# Fitting a minibinder to ribosomal protein L29

Start with the methionine. It is the only one in our binding site, a flexible, oily side chain midway along a helical stripe of leucines and valines, with charged residues on either flank. It belongs to our target, the 50S ribosomal protein L29 of Candidatus Yanofskybacteria.

Here is the target: MIKNNKGTTLDELANMIAKGFGEVDLKFEALASRDELFAVEKRLEKKLSKMGYQLEGLRDFEEVEVLDLQKRVQILEKAVRALANSQSSK

And here is our starting binder, 89 residues long: SKAEEEAYESLAGAVEDFRAFKAVVQEKIEEKKEEKKKAEGEEKEELEKKIKQYKTIFESASEIIELLKELMRILKRMMEIEEKEAALS

Backbone model:
Amino acid sequence: MIKNNKGTTLDELANMIAKGFGEVDLKFEALASRDELFAVEKRLEKKLSKMGYQLEGLRDFEEVEVLDLQKRVQILEKAVRALANSQSSK
Amino acid sequence: SKAEEEAYESLAGAVEDFRAFKAVVQEKIEEKKEEKKKAEGEEKEELEKKIKQYKTIFESASEIIELLKELMRILKRMMEIEEKEAALS
């Protein structure tokens, strides 16, 4: 180790190594969390699409409240997808 | 982060919106059940079919709520990871 001349220098190196391992652990946790986010978003998208189909069938017998919720669902789906893409690019 | 906090609050709002929607669907189910008590023959069968359709939508909304809550938990964890990363800097 270049320039490490003292006992406190060895302590400093040990702290740097421990901090480095802590940062790697956090990176793994972040990547795993991002993968989970994508997986859940895909399941949500599928469920929202299914509900959209169910609401289309019911719309023959029901009205405005159902259509308003469909629009909210579509807006939410777009927002969640945009968030997932933002996390991917940054 | 700011984006994550905004997404978290939007998801919480969506959970409440779907809960309110479920309450409306449940009211319609109860209305159709009362109508069914007075109905006979083909009319009763139509009401049973409609009740089943409403119940299916109710269940779908419940599933969506659980997925929204799962997204909220993941976002919370990501924000905690970012906080820990900032503490190491």

Every structure and outcome you meet here is a model's prediction, with no experiment behind it. Each round edits the best design so far, which I call the template. At the outset, the binder's second helix runs along the target from Lys19 to Leu58, while its first helix meets the region around target Leu69 and Leu76. Both touch that methionine, target Met51.

## Round 1: I64Y, E70W, L88Q

If you make I64Y, E70W and L88Q, predicted binding falls sharply. Binder Ile64 normally nestles among target Leu44, Lys47, Leu48 and Met51, Glu70 rests on target Val40, and Leu88 meets target Lys19, Glu23 and Leu26. The variant finds no reliable placement. The large rings may crowd the helices apart, but we cannot blame any single edit.

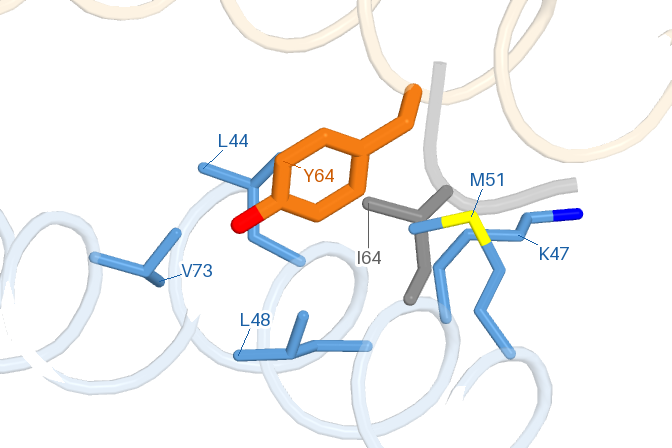
I64Y beside target Leu44, Lys47, Leu48 and Met51, with the old side chain gray, the new one orange and the target's residues blue. These views use one predicted model apiece and draw its polar contacts as dashes; the text goes by what most predictions agree on, which may be fewer bonds.

## Round 2: F21I, E70Y, K84F

With F21I, E70Y and K84F in place, the binder is predicted to fall far short of the template. Binder Phe21 spans target Met51, Leu55 and Leu69; isoleucine keeps only Leu69 and picks up Arg72. The new rings at 70 and 84 retain the old partners, target Val40 and Leu26. Lost packing at 21 may contribute, though nothing isolates it.

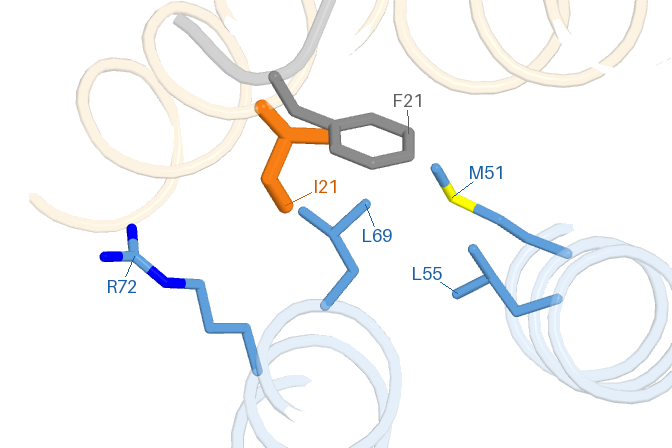
F21I with target Met51, Leu55, Leu69 and Arg72.

## Round 3: F21D, K28Y, I64V, I81V

Next, F21D, K28Y, I64V and I81V: no real change in predicted binding. Binder Asp21 also gives up target Met51 and Leu55, but forms a salt bridge with target Arg72, perhaps in compensation. Binder Val64 still holds target Leu44 and Leu48, Val81 adds target Leu26, and position 28 makes no lasting contact. A tie leaves the template unchanged.

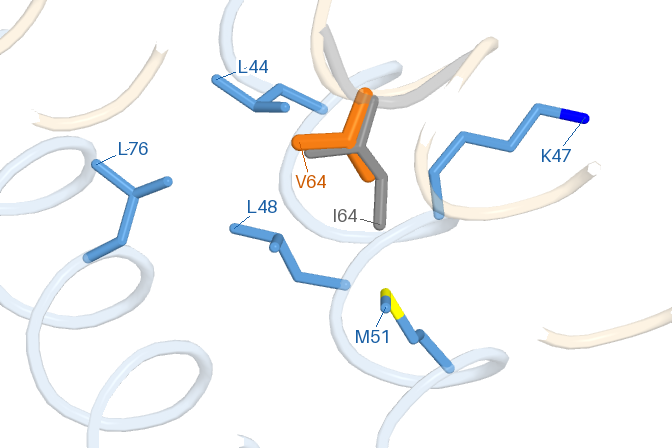
I64V with target Leu44, Lys47, Leu48 and Met51.

## Round 4: K50I, I64V, L67F, L71E

Make K50I, I64V, L67F and L71E, and modelled binding drops steeply, with no dependable pose. Binder position 50 has no steady partner to lose, and we have just seen Val64 tolerated. Suspicion falls on binder Leu67, which lies against target Val40, Arg43, Leu44 and Lys47, and on Leu71, against target Leu37 and Val40. A rigid ring or a carboxylate plausibly suits that oily stretch poorly.

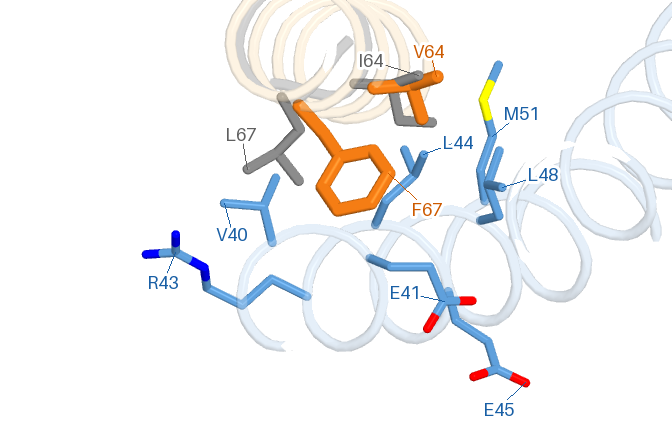
L67F and I64V laid onto the template's pose, near target Val40, Arg43, Leu44 and Leu48.

## Round 5: A7L, K28E, K50M

With A7L, K28E and K50M, the binder is expected to underperform the template by a wide margin. Binder position 7 goes from grazing target Leu83 to resting on Ala79. Binder Glu28 has no steady partner, and Met50 only brushes target Asp60. These contacts do not explain the loss.

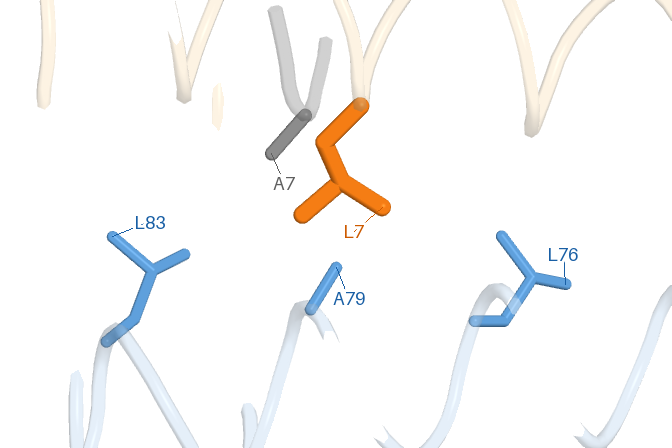
A7L with target Leu76, Ala79 and Leu83.

## Round 6: T56S, R77N, M78Q, E85D

Now T56S, R77N, M78Q and E85D: a large predicted regression, and no trustworthy pose. Binder Arg77 ordinarily hydrogen-bonds to target Ser33 and pairs with Glu36; asparagine has neither its reach nor its charge. Binder Met78 leans on target Ser33 and Gln87, Glu85 on target Leu26, and Thr56 skims target Gln54. Shorter or more polar replacements may loosen this whole end.

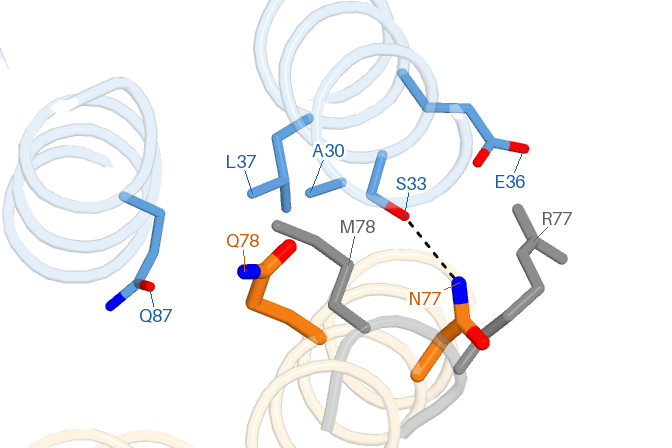
M78Q and R77N with target Ser33, Glu36, Leu37 and Gln87.

## Round 7: S60L, I74K, M78Q

If you make S60L, I74K and M78Q, computed binding goes far down, and the placement becomes uncertain. Leucine cannot reproduce binder Ser60's hydrogen bond to target Gln54. Binder Ile74 sits among target Ser33, Glu36, Leu37 and Val40, where lysine would bring charge against hydrocarbon. Either could hurt, as could the repeated M78Q.

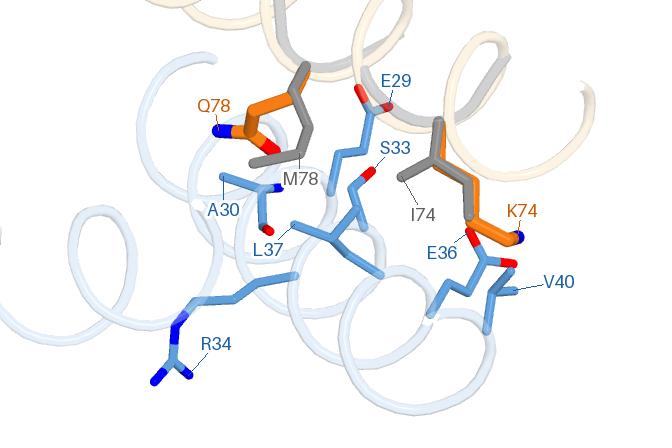
I74K and M78Q laid onto the template's pose, near target Ser33, Glu36, Leu37 and Val40.

## Round 8: A7W, Q53L, K84Y

With A7W, Q53L and K84Y in place, the binder is predicted to roughly match the template. Binder positions 7 and 53 previously just graze the target. Now Trp7 covers target Ala79, Val80 and Leu83, and Leu53 meets target Gly57, Leu58 and Phe61. Binder Tyr84 stays on target Leu26. Contacts with target Gln87 disappear, however, which may offset the added packing.

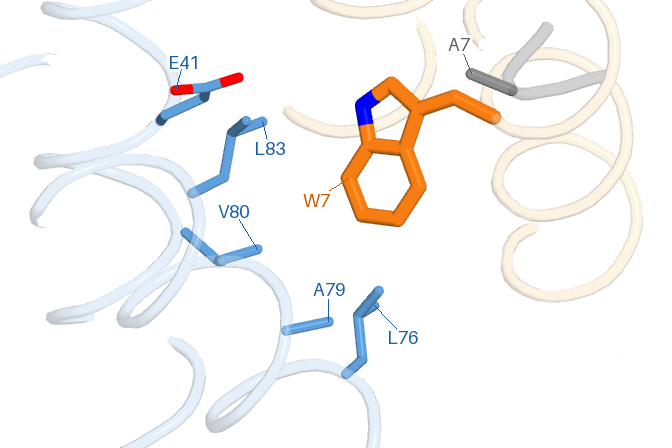
A7W with target Ala79, Val80 and Leu83.

## Round 9: L11V, D17W, F18W

Take L11V, D17W and F18W: essentially no change in modelled binding. Shortening binder Leu11 releases target Leu76. Binder Trp17 trades a salt bridge with target Arg72 for packing against it and Leu69, while Trp18 keeps target Met51 and exchanges Leu69 and Val73 for Leu48. The first helix seems to accept more than one arrangement.

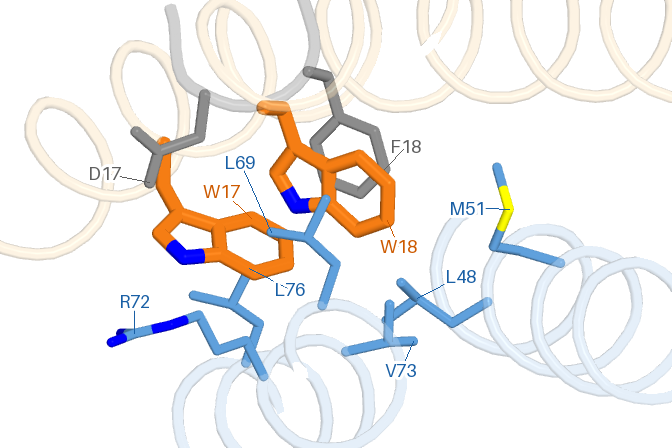
F18W and D17W with target Leu48, Met51, Leu69 and Arg72.

## Round 10: E4L, E27G, F58Y, K69L

Make E4L, E27G, F58Y and K69L, and predicted binding stays about where it is. Binder position 4 swaps a hydrogen bond to target Gln87 for hydrophobic contact with Leu83, possibly an even trade. The other edited positions have no steady contact with the target, before or after.

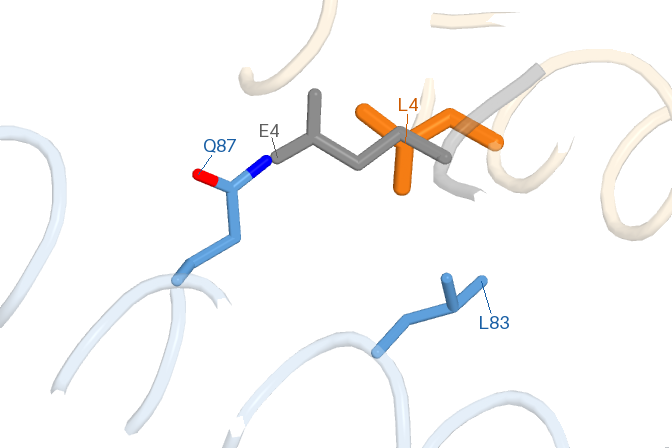
E4L with target Leu83 and Gln87.

## Round 11: L11K, L71I, E85L

Carrying L11K, L71I and E85L, the binder is expected to bind far more weakly than the template. No convincing pose emerges, so we reason from the old contacts: binder Leu11 on target Leu76, Leu71 on target Leu37 and Val40, and Glu85 on target Leu26. Since round 9 tolerates valine at 11, putting a charge there may cost more than losing the contact. The other edits remain suspects too.

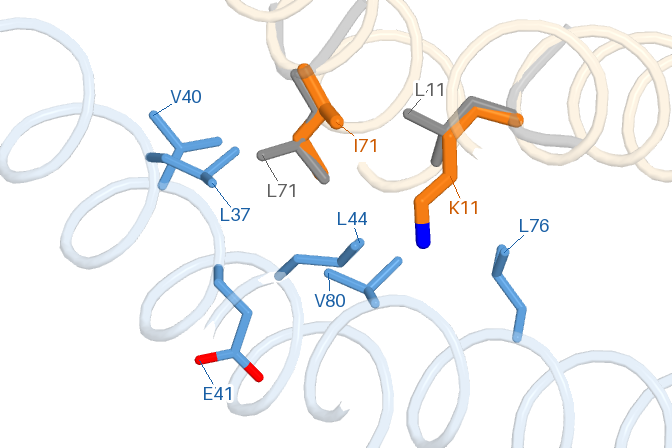
L71I and L11K laid onto the template's pose, near target Leu37, Val40 and Leu76.

## Round 12: F21M, T56A, E85L

Next, F21M, T56A and E85L: a predicted improvement on the template. Binder Met21 preserves the ring's contacts with target Met51, Leu55 and Leu69, and Ala56 still only skims target Gln54. Binder Leu85 extends beyond target Leu26 to Glu23 and Lys27, whose hydrocarbon stems can accommodate a leucine. That may help, although the same edit does not rescue round 11. All three edits enter the new template.

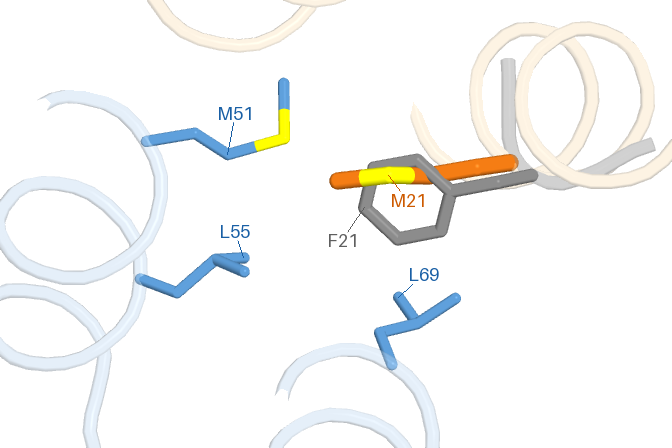
F21M with target Met51, Leu55 and Leu69.

## Round 13: I57N, I74A, L88V

If you make I57N, I74A and L88V, computed binding falls a long way. Binder Asn57 keeps target Leu55 but loses Gln54 and Leu58, and Ala74 no longer reaches target Ser33 or Val40. Binder Val88 retains its packing and its backbone hydrogen bond to target Lys19. Thinner hydrophobic packing at 57 and 74 therefore looks the likelier cause.

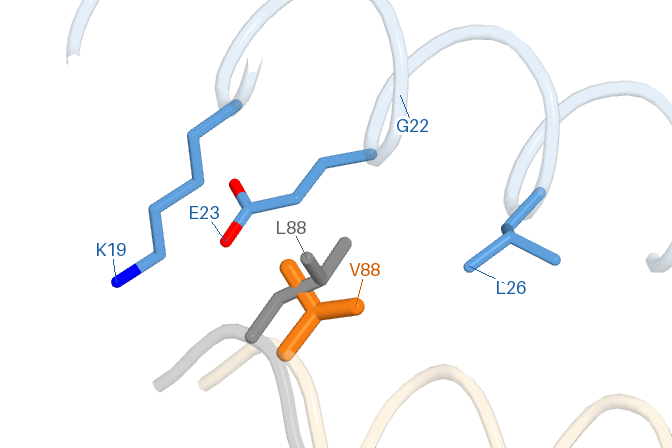
L88V with target Lys19, Gly22, Glu23 and Leu26.

## Round 14: D17G, V24I, Y54L, L71I

With D17G, V24I, Y54L and L71I, predicted binding is about level with the template. Binder Gly17 forfeits the salt bridge to target Arg72, Leu54 largely withdraws from target Leu58 and Phe61, and Ile24 still just grazes target Glu65. Perhaps in compensation, binder Ile71 exchanges target Val80 for Leu37, Glu41 and Leu44, and binder Lys28 pairs with target Glu65.

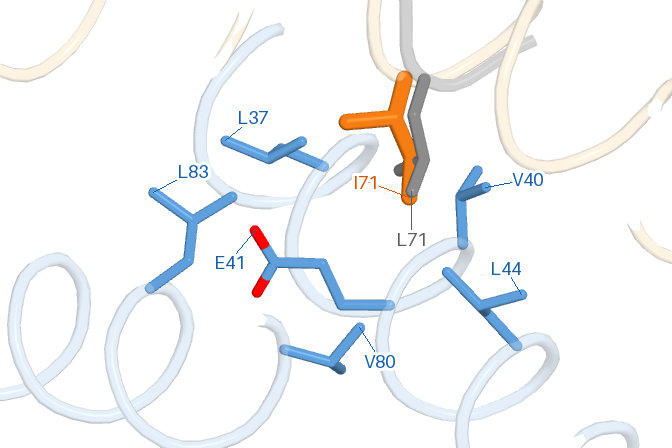
L71I with target Leu37, Val40, Glu41, Leu44 and Val80.

## Round 15: D17E, F18V, V24I, E42G

Now D17E, F18V, V24I and E42G: a gain in modelled binding. Binder Glu17 keeps the bridge to target Arg72, and Ile24 now settles against target Glu65 and Leu69. Binder Val18 surrenders the ring's packing on target Leu48, Met51, Val73 and Leu76, while position 42 stays out of contact. Elsewhere, binder Lys32 pairs with target Glu63, and Tyr54 reaches target Val66. Removing the ring may let the helices reseat, but the credit belongs to the group. All four edits join the template.

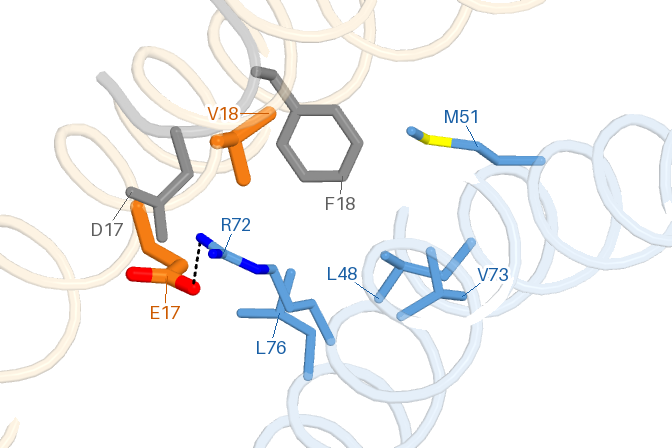
F18V and D17E with target Leu48, Met51, Arg72, Val73 and Leu76.

## Round 16: Y54L, S60T, L71I

Make Y54L, S60T and L71I, and predicted binding goes down. Binder Leu54 holds target Leu58 but loses Val66. Binder Thr60 keeps the hydrogen bond to target Gln54, and Ile71 keeps its partners, although binder Leu75 slips off target Leu37. Because round 14 tolerates Y54L and L71I, the cost may come from S60T or from this template relying more on its tyrosine.

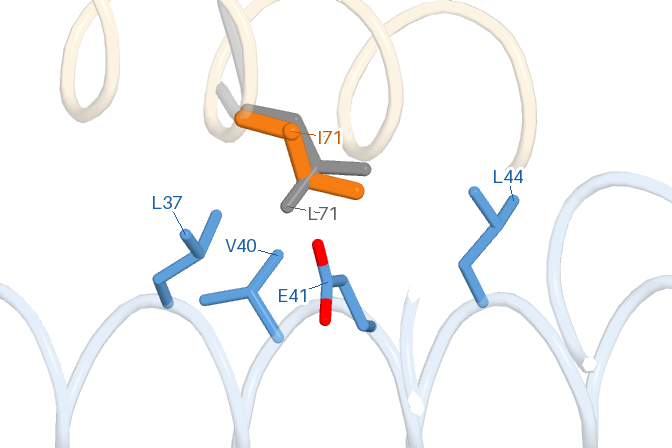
L71I with target Leu37, Val40, Glu41 and Leu44.

## The design with D17E, F18V, F21M, V24I, E42G, T56A and E85L

The best design is the template from round 15, which also carries the edits of round 12. It is predicted to bind far better than the start, with a confidently modelled interface.

Here is its sequence: SKAEEEAYESLAGAVEEVRAMKAIVQEKIEEKKEEKKKAEGGEKEELEKKIKQYKAIFESASEIIELLKELMRILKRMMEIEEKLAALS

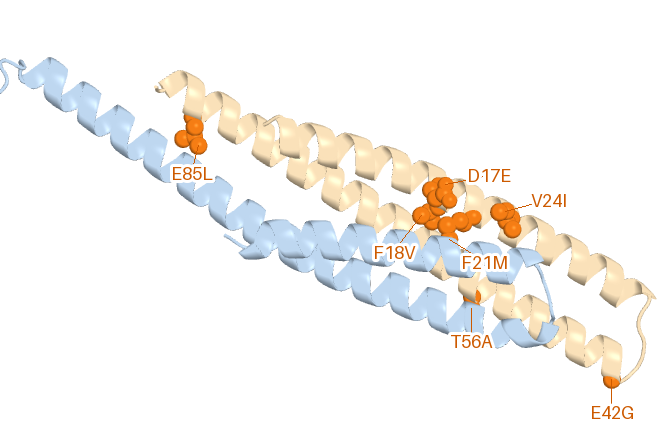
The whole final complex, with the target pale blue, the binder pale orange and the side chains that differ from the start as orange spheres.

So what does this target want? The predictions favor an aliphatic ridge on the binder's second helix: Ile57, Ile64, Leu67, Leu71 and Ile74, laid along the target from Leu58 past Met51 to Leu37. Binder Ile81, Leu85 and Leu88 extend it toward target Lys19, and Tyr54 covers target Leu58 and Val66 at the other end. Polar pairs line the edge: binder Ser60 with target Gln54, Glu63 with target Lys47, and Arg77 with target Glu36.

On the first helix, the favored combination is a small valine at 18, methionine at 21 and isoleucine at 24 against target Leu69, and glutamate at 17 facing target Arg72. Binder lysines at 28 and 32 answer target Glu63 and Glu65.

The predictions disfavor designs with large rings at binder positions 64, 67 or 70, charges at 11, 71 or 74, or smaller or more polar replacements at 57, 74 and 78, as well as the design that loses Arg77. Those warnings come from grouped edits, so treat each as a lead to test on its own.